Researcher: The target is UPF0147 protein KGY66_07345, from a Thermoplasmatota archaeon: MTDVDEKLKDVCKLMDEIKEDNSIPRNIREGADECNELLLESNDELDVRIASSIFKLQDLADDPNIPLHGRTLIWNVISKLESIKEEESS

The starting antibody Fv, numbered sequentially along each chain, is: VH: EVQLQQSGPELVKPGASVKMSCKASGYIFTLLDMHWVKQKPGQGLEWIGYIDPSNGETKYNEKFKGKATLTSDKSSSTAYMELSSLTSEDSAVYYCARGKSWKYWGQGTLVTVSA VL: DIVMTQSPATLSVTPGDRVSLSCRASQSIGLNLHWYRQKSHESPRLLIKYADLRDSGIPSRFSGSGSGSDFTLSINSVEPEDVGVYYCQNTNQLPWTFGSGTKLEIK

In silico complex, binder last:
Amino acid sequence: MTDVDEKLKDVCKLMDEIKEDNSIPRNIREGADECNELLLESNDELDVRIASSIFKLQDLADDPNIPLHGRTLIWNVISKLESIKEEESS
Amino acid sequence: EVQLQQSGPELVKPGASVKMSCKASGYIFTLLDMHWVKQKPGQGLEWIGYIDPSNGETKYNEKFKGKATLTSDKSSSTAYMELSSLTSEDSAVYYCARGKSWKYWGQGTLVTVSA
Amino acid sequence: DIVMTQSPATLSVTPGDRVSLSCRASQSIGLNLHWYRQKSHESPRLLIKYADLRDSGIPSRFSGSGSGSDFTLSINSVEPEDVGVYYCQNTNQLPWTFGSGTKLEIK
Repeated sequence: MTDVDEKLKDVCKLMDEIKEDNSIPRNIREGADECNELLLESNDELDVRIASSIFKLQDLADDPNIPLHGRTLIWNVISKLESIKEEESS
Repeated sequence: EVQLQQSGPELVKPGASVKMSCKASGYIFTLLDMHWVKQKPGQGLEWIGYIDPSNGETKYNEKFKGKATLTSDKSSSTAYMELSSLTSEDSAVYYCARGKSWKYWGQGTLVTVSA
Repeated sequence: DIVMTQSPATLSVTPGDRVSLSCRASQSIGLNLHWYRQKSHESPRLLIKYADLRDSGIPSRFSGSGSGSDFTLSINSVEPEDVGVYYCQNTNQLPWTFGSGTKLEIK
């Protein structure tokens, strides 16, 4: 078990708040679930997986139907992914 | 919606070969490895191997080397498994599943080897 | 090859019971352990991934715990729809291996 896998798993747990919140539109909840799968299971390199997830999450945060608390959760996830990226590039 | 649609059941004779398919939709086919699993009637699950659709790279369980051949076609988003030199031990349901934690499985392809 | 040992082989319960299913790996697999339920004539369904992450759409009565070589799937109030065979799966190293399953049935 690597330290980075633990960090990614922790990010996925935070994203579970989006996936489990019925006040957030279904397309956004499904998009968050897709990001979890990309982070954990894609055959791309770690930096590509993180970048792709951030890009997708930014699109979800820009959805006009997303409530404020959902957008806040998405930006918290993005912030943690940026932190993981910085830690692993040094 | 992610779907993995497998080809229909096969009734074949010993010594023959069979090639089955798993058509993927609802995601980018090349992003995730495609795995194959065997389940004999009333028994557990056995991992056969995987293919990376982006480059065609395969890995096999040693038990299935020489028995199973995995291929894929990016243009049709379809993975294939060929089983050769069939015996009654190959009678099973064969599943495709994508990724590492298999949220999405095909519906299974029943292979029956009968003299 | 990593051997996955599940116990018990069969578990007969009454709806509402709290149950625990055990899965042990022959060597450490970290958190690379997934749980599936298979109902008769169906494909397996992912319940818990990476030891304790519940897959989306899975009822909260399902939870996973453990790490290394000793893992548990818990159902805090069994429902009739939970009947089936439960499998654990190692994905720490190739070949990927499954336990032999725990059959859950209602008395």

Modeller: Every structure and outcome here reflects a computed prediction of the interface rather than a laboratory measurement.

Researcher: What does VH Thr30→Glu do?

Modeller: It ranks about level with the start, which remains the running best. Threonine makes a backbone hydrogen bond with target Asn43, while glutamate finds no lasting partner, so that bond seems dispensable.

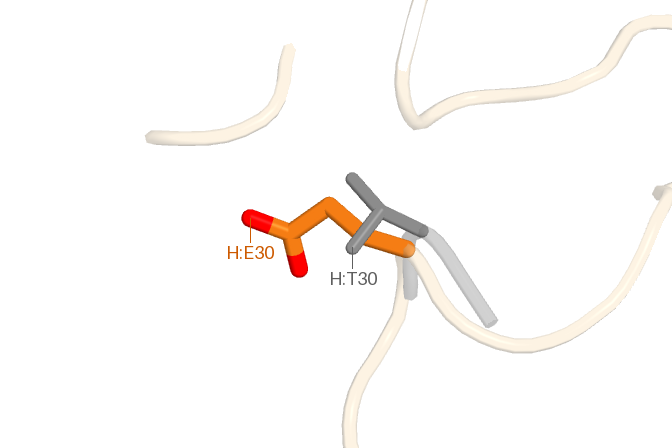
VH Thr30→Glu is shown with the old side chain gray and the new orange; target residues, blue in close-ups, are too distant to appear. In every panel, a dashed line is a polar contact in that particular model; a bond that most other predictions lack is treated as absent in the text.

Researcher: How about VH Leu32→Gly/VH Ser101→Lys/VL Leu31→Asp/VL Asp52→Tyr?

Modeller: This mutant ranks far worse. Beforehand, VH Leu32 and VH Ser101 engage target Glu41, VL Leu31 rests against target Met1, and VL Asp52 forms salt bridges with target Lys9 and Lys13. The mutant cannot be placed reliably. Disturbing both charged sites could explain that, but no single change can be blamed.

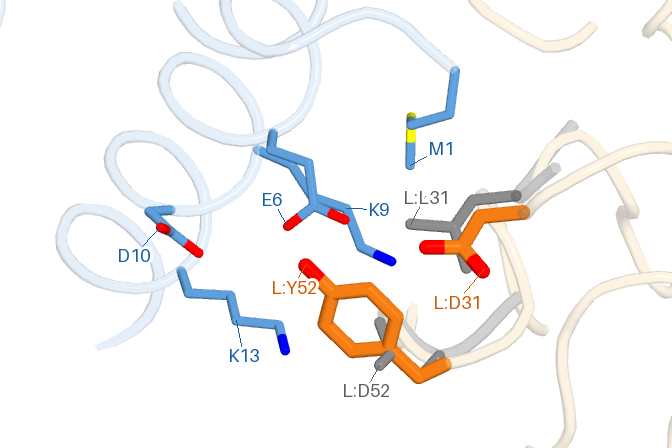
VL Leu31→Asp/VL Asp52→Tyr is overlaid on the earlier pose, near target Met1, Lys9 and Lys13.

Researcher: And VH Asp33→Ala?

Modeller: The ranking hardly moves, so aspartate stays. Its hydrogen bond to target Asn43 gives way to a glancing contact. Other VH residues also bond to that asparagine, which may cushion the loss.

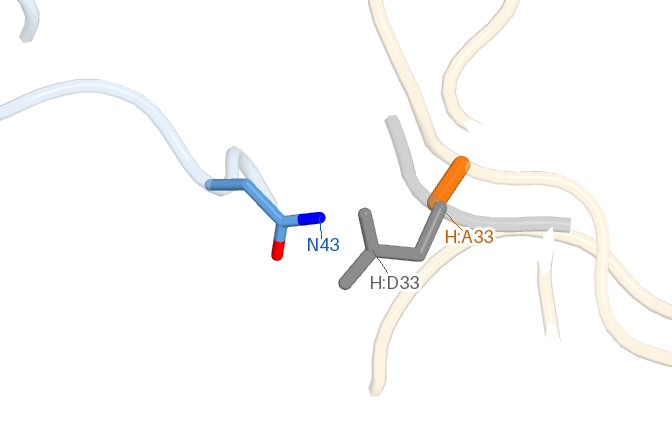
VH Asp33→Ala appears beside target Asn43.

Researcher: What comes of VH Leu31→Arg/VH Leu32→Asp/VH Ser101→Thr/VL Leu31→Pro?

Modeller: It is far inferior by the score. The original residues contact target Leu38, Asn43, Glu41 and Met1, and no dependable arrangement emerges for their replacements. Aspartate at VH 32 might repel target Glu41, and proline might distort CDR-L1, but these effects cannot be separated.

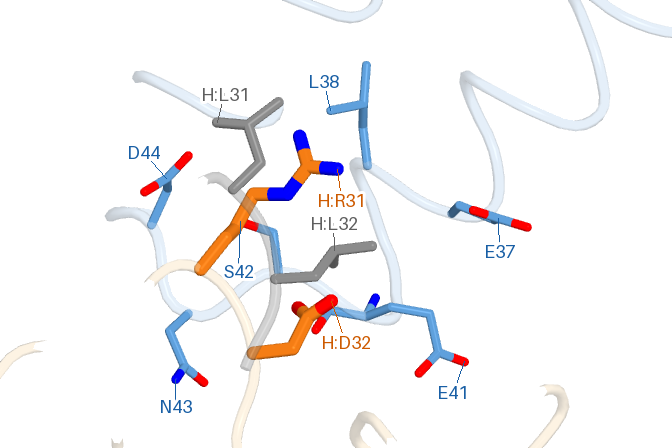
VH Leu31→Arg/VH Leu32→Asp is drawn with target Leu38, Glu41, Ser42 and Asn43.

Researcher: What about VL Ser56→Tyr?

Modeller: It ranks better and becomes the running best. In CDR-L2, serine only grazes target Lys19 and Asp33. Tyrosine lies against target Lys19, Arg29, Glu30 and Asp33, and hydrogen bonds to Arg29. Its ring probably fills space beside the carbon stems of these charged side chains, while its hydroxyl suits the polar surroundings. VH Lys103 also gains a salt bridge with target Asp33.

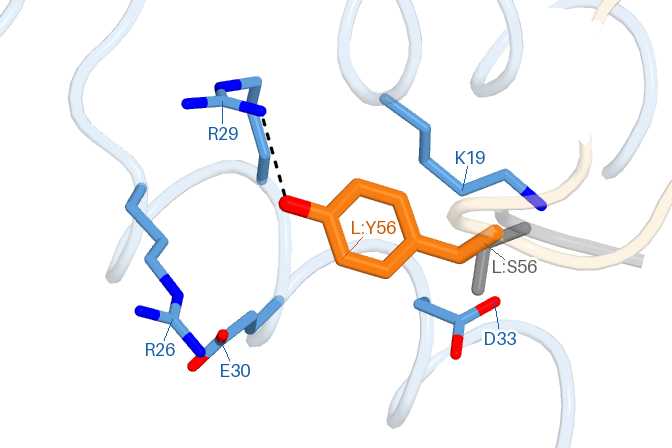
VL Ser56→Tyr sits among target Lys19, Arg26, Arg29, Glu30 and Asp33.

Researcher: How does VH Leu32→Phe fare?

Modeller: It ranks worse and is dropped. Leucine touches target Leu38 and Glu41, whereas phenylalanine touches Glu41 and Ser42. VH Leu31 also loses its packing against target Leu38, as does VL Tyr50 against target Glu41. In this setting, those losses may outweigh new bonds from VH Lys103 and VH Tyr104 to target Glu37, and the separation of VL Lys49 from the like-charged target Lys19.

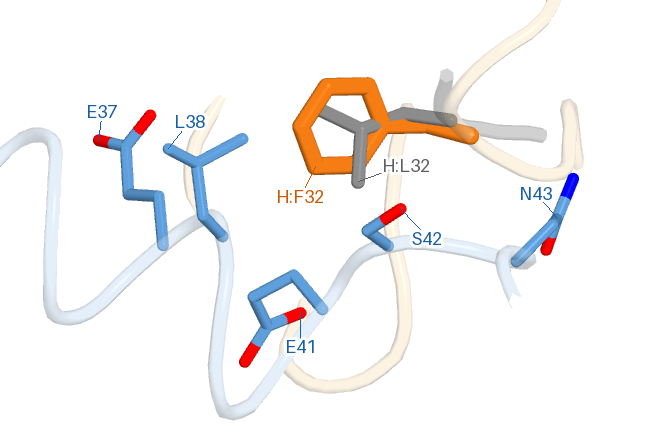
VH Leu32→Phe is shown near target Glu37, Leu38, Glu41 and Ser42.

Researcher: And VH Lys100→Arg/VH Ser101→Asn/VL Leu31→Tyr/VL Asn32→Leu?

Modeller: By the score, it is far inferior. In the running best, both CDR-H3 residues hydrogen bond to target Glu41, VL Leu31 meets target Met1 and Lys9, and VL Asn32 brushes Met1. The mutant's placement is too uncertain to give contacts. Larger side chains may crowd the site, though none is isolated here.

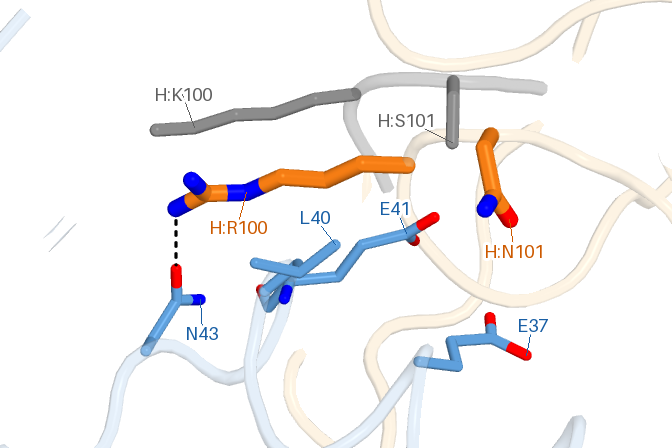
VH Lys100→Arg/VH Ser101→Asn appears with target Glu37, Leu40, Glu41 and Asn43.

Researcher: What does VH Asp33→Asn do?

Modeller: It roughly ties with the running best and is not kept. Both side chains hydrogen bond to target Asn43, whose neutral amide needs no charged partner. VH Leu31 loses contact with target Leu38 at no evident cost.

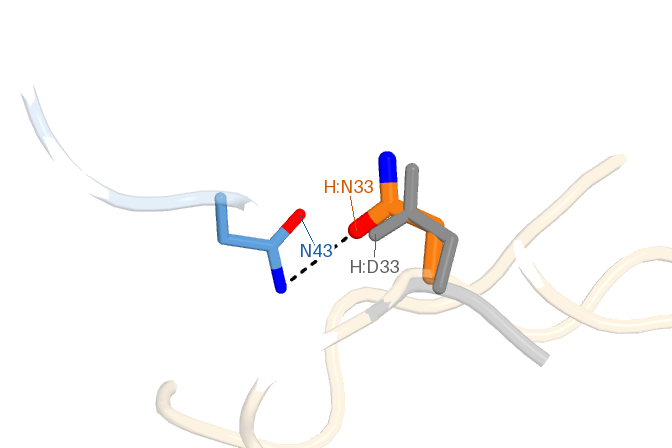
VH Asp33→Asn is drawn next to target Asn43.

Researcher: How about VH Thr30→Gln/VH Asp52→Thr/VL Tyr50→Phe/VL Tyr56→Asn?

Modeller: That ranks far worse. Beforehand, VH Thr30 skims target Asn43, VH Asp52 hydrogen bonds to it, and VL Tyr50 bonds to target Glu41 while lying against Lys9 and Leu40. No trustworthy complex is predicted afterwards. Removing that tyrosine's hydroxyl and the broad contact of VL Tyr56 could both matter, but their shares are unknown.

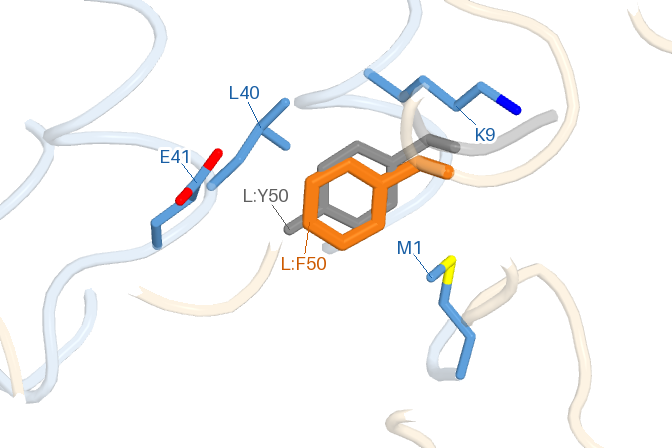
VL Tyr50→Phe is shown with target Met1, Lys9, Leu40 and Glu41.

Researcher: And VH Asp33→Ser?

Modeller: The score is essentially unchanged, and the running best stands. Serine preserves the hydrogen bond to target Asn43. With alanine and asparagine also tolerated, this position looks permissive.

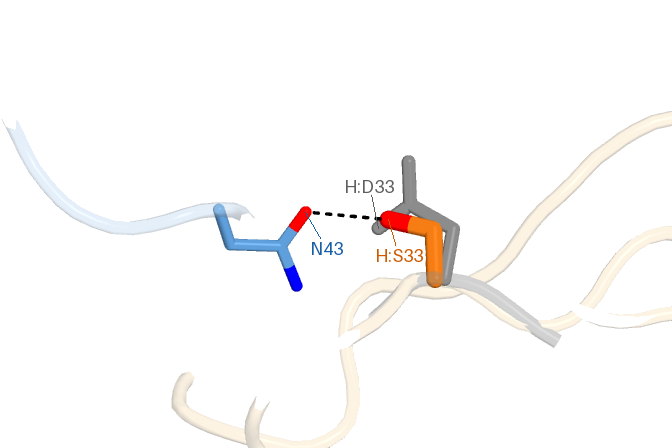
VH Asp33→Ser lies beside target Asn43.

Researcher: What comes of VH Trp102→Phe?

Modeller: It is superior by the score and is carried forward. Neither ring makes a persistent target contact, so the contacts do not explain this. A smaller ring might help CDR-H3 settle, but that is conjecture.

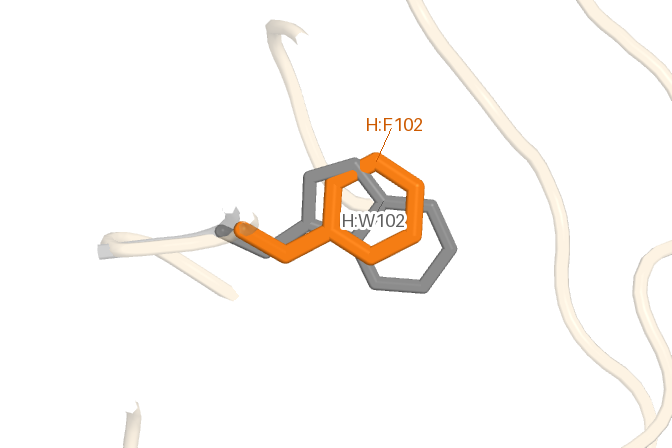
VH Trp102→Phe is shown with no target residue near enough to draw.

Researcher: What about VH Leu32→Phe/VH Asp33→Asn/VH Lys103→Arg/VL Leu31→Val?

Modeller: This mutant ranks better, and all four changes enter the running best. VH Arg103 keeps lysine's salt bridge to target Asp33 and adds a bridge and packing with Glu37, as a broad guanidinium group can. At VL 31, contact shifts from target Met1 and Lys9 to Glu6 and Lys9. VH Phe32 again trades target Leu38 for Ser42, and VH Asn33 retains the bond to target Asn43.

Elsewhere, VL Asn32 gains a hydrogen bond to target Asp5, and VL Tyr50 swaps a backbone bond with target Lys9 for a bond to the Leu40 backbone. VH Leu31 and VH Lys100 lose some packing. Earlier, the phenylalanine alone ranked worse and the asparagine was neutral, so the gain may come from arginine, valine or the combination.

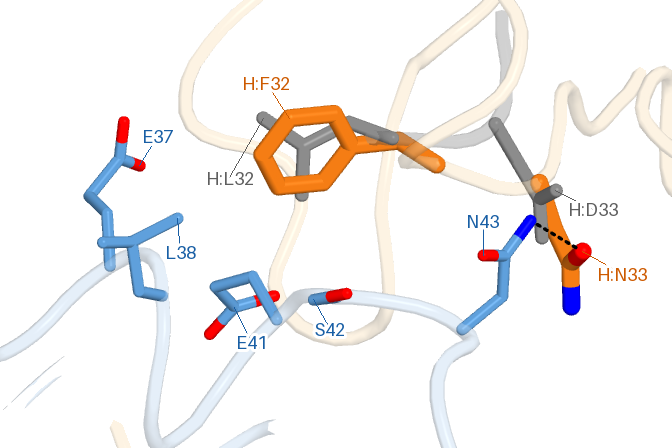
VH Leu32→Phe/VH Asp33→Asn appears near target Leu38, Glu41, Ser42 and Asn43.

Researcher: How does VH Leu31→Thr/VL Val31→Gln/VL Tyr50→Asp/VL Asn92→Gln fare?

Modeller: It is inferior by the score and is set aside. Aspartate at VL 50 still contacts target Lys9 but lacks tyrosine's links to Leu40 and Glu41. VH Thr31 keeps the backbone bonds to target Ser42 and Asn43 and adds packing against Ser42. VL Gln31 replaces packing against target Glu6 and Lys9 with a hydrogen bond to Lys9, while VL Gln92 loses a faint touch on target Thr2. The bond from VL Asn32 to target Asp5 also disappears. Losing the tyrosine's reach is a plausible cause, though unproven.

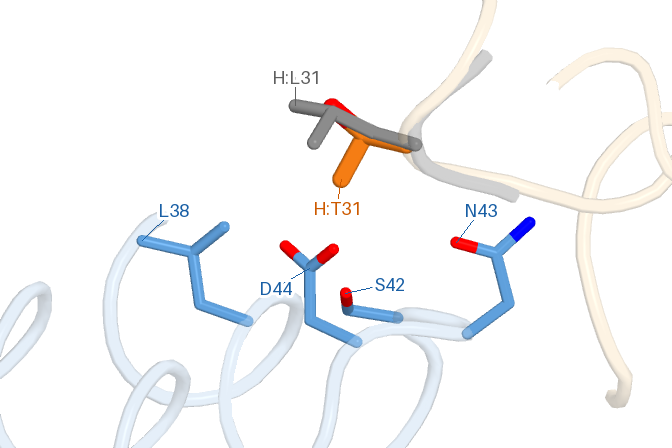
VH Leu31→Thr is drawn with target Leu38, Ser42, Asn43 and Asp44.

Researcher: And VH Ile28→Thr?

Modeller: It ranks about the same, so isoleucine stays. Neither residue consistently reaches the target from this CDR-H1 position, which fits the indifference.

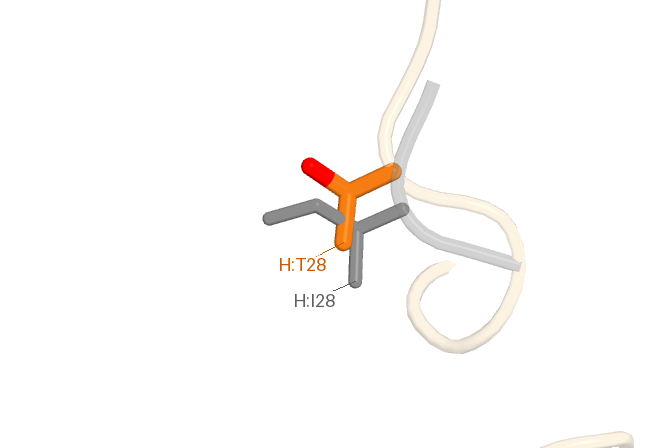
VH Ile28→Thr appears without any target residue in drawing range.

Researcher: What does VL Asn32→Leu do?

Modeller: It comes out about even and is not adopted. The hydrogen bond to target Asp5 becomes a packing contact. VH Lys100 gains contacts with target Glu41 and Ser42 but approaches the positive Arg49, and VL Val31 loses target Glu6. These shifts may cancel.

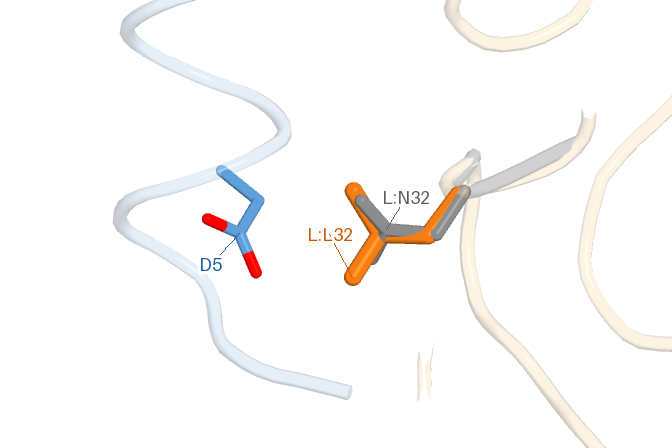
VL Asn32→Leu is shown beside target Asp5.

Researcher: Which design is best overall?

Modeller: It carries VH Leu32→Phe/VH Asp33→Asn/VH Trp102→Phe/VH Lys103→Arg/VL Leu31→Val/VL Ser56→Tyr. It ranks far better than the start, and its interface is predicted with confidence.

Its sequence is: VH: EVQLQQSGPELVKPGASVKMSCKASGYIFTLFNMHWVKQKPGQGLEWIGYIDPSNGETKYNEKFKGKATLTSDKSSSTAYMELSSLTSEDSAVYYCARGKSFRYWGQGTLVTVSA VL: DIVMTQSPATLSVTPGDRVSLSCRASQSIGVNLHWYRQKSHESPRLLIKYADLRDYGIPSRFSGSGSGSDFTLSINSVEPEDVGVYYCQNTNQLPWTFGSGTKLEIK

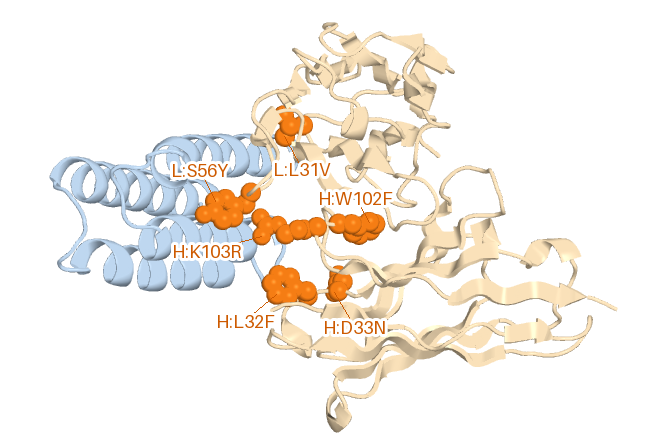
The whole complex shows the target in pale blue and the binder in pale orange, with side chains that differ from the start as orange spheres.

Researcher: What does this target want from a binder?

Modeller: The predictions favor matching the charges on its helices. VH Arg98 and VH Arg103 face the acidic patch of target Asp33 and Glu37, VH Lys100 pairs with target Asp5, and VL Arg54 with target Glu20. Target Lys9 and Lys13 take an acid, VL Asp52, with nonpolar support from VL Val31 and VL Leu53.

They also favor tyrosines that combine packing with polarity: at VL 56, against target Lys19, Glu30 and Asp33, and apparently at VL 50, spanning target Lys9, Leu40 and Glu41. Small, polar VH Ser101 bonds to target Glu41, while the CDR-H1 backbone and VH Asp52 hold target Asn43 in its loop. Phenylalanine is preferred to tryptophan at VH 102, whereas at VH 32 it succeeds only alongside other changes. VH 28, VH 30, VH 33 and VL 32 tolerate the single changes tried.

The predictions argue against enlarging VH Ser101 or replacing VL Tyr50, VL Asp52 or VL Tyr56, although those warnings rest on mutants with several changes at once.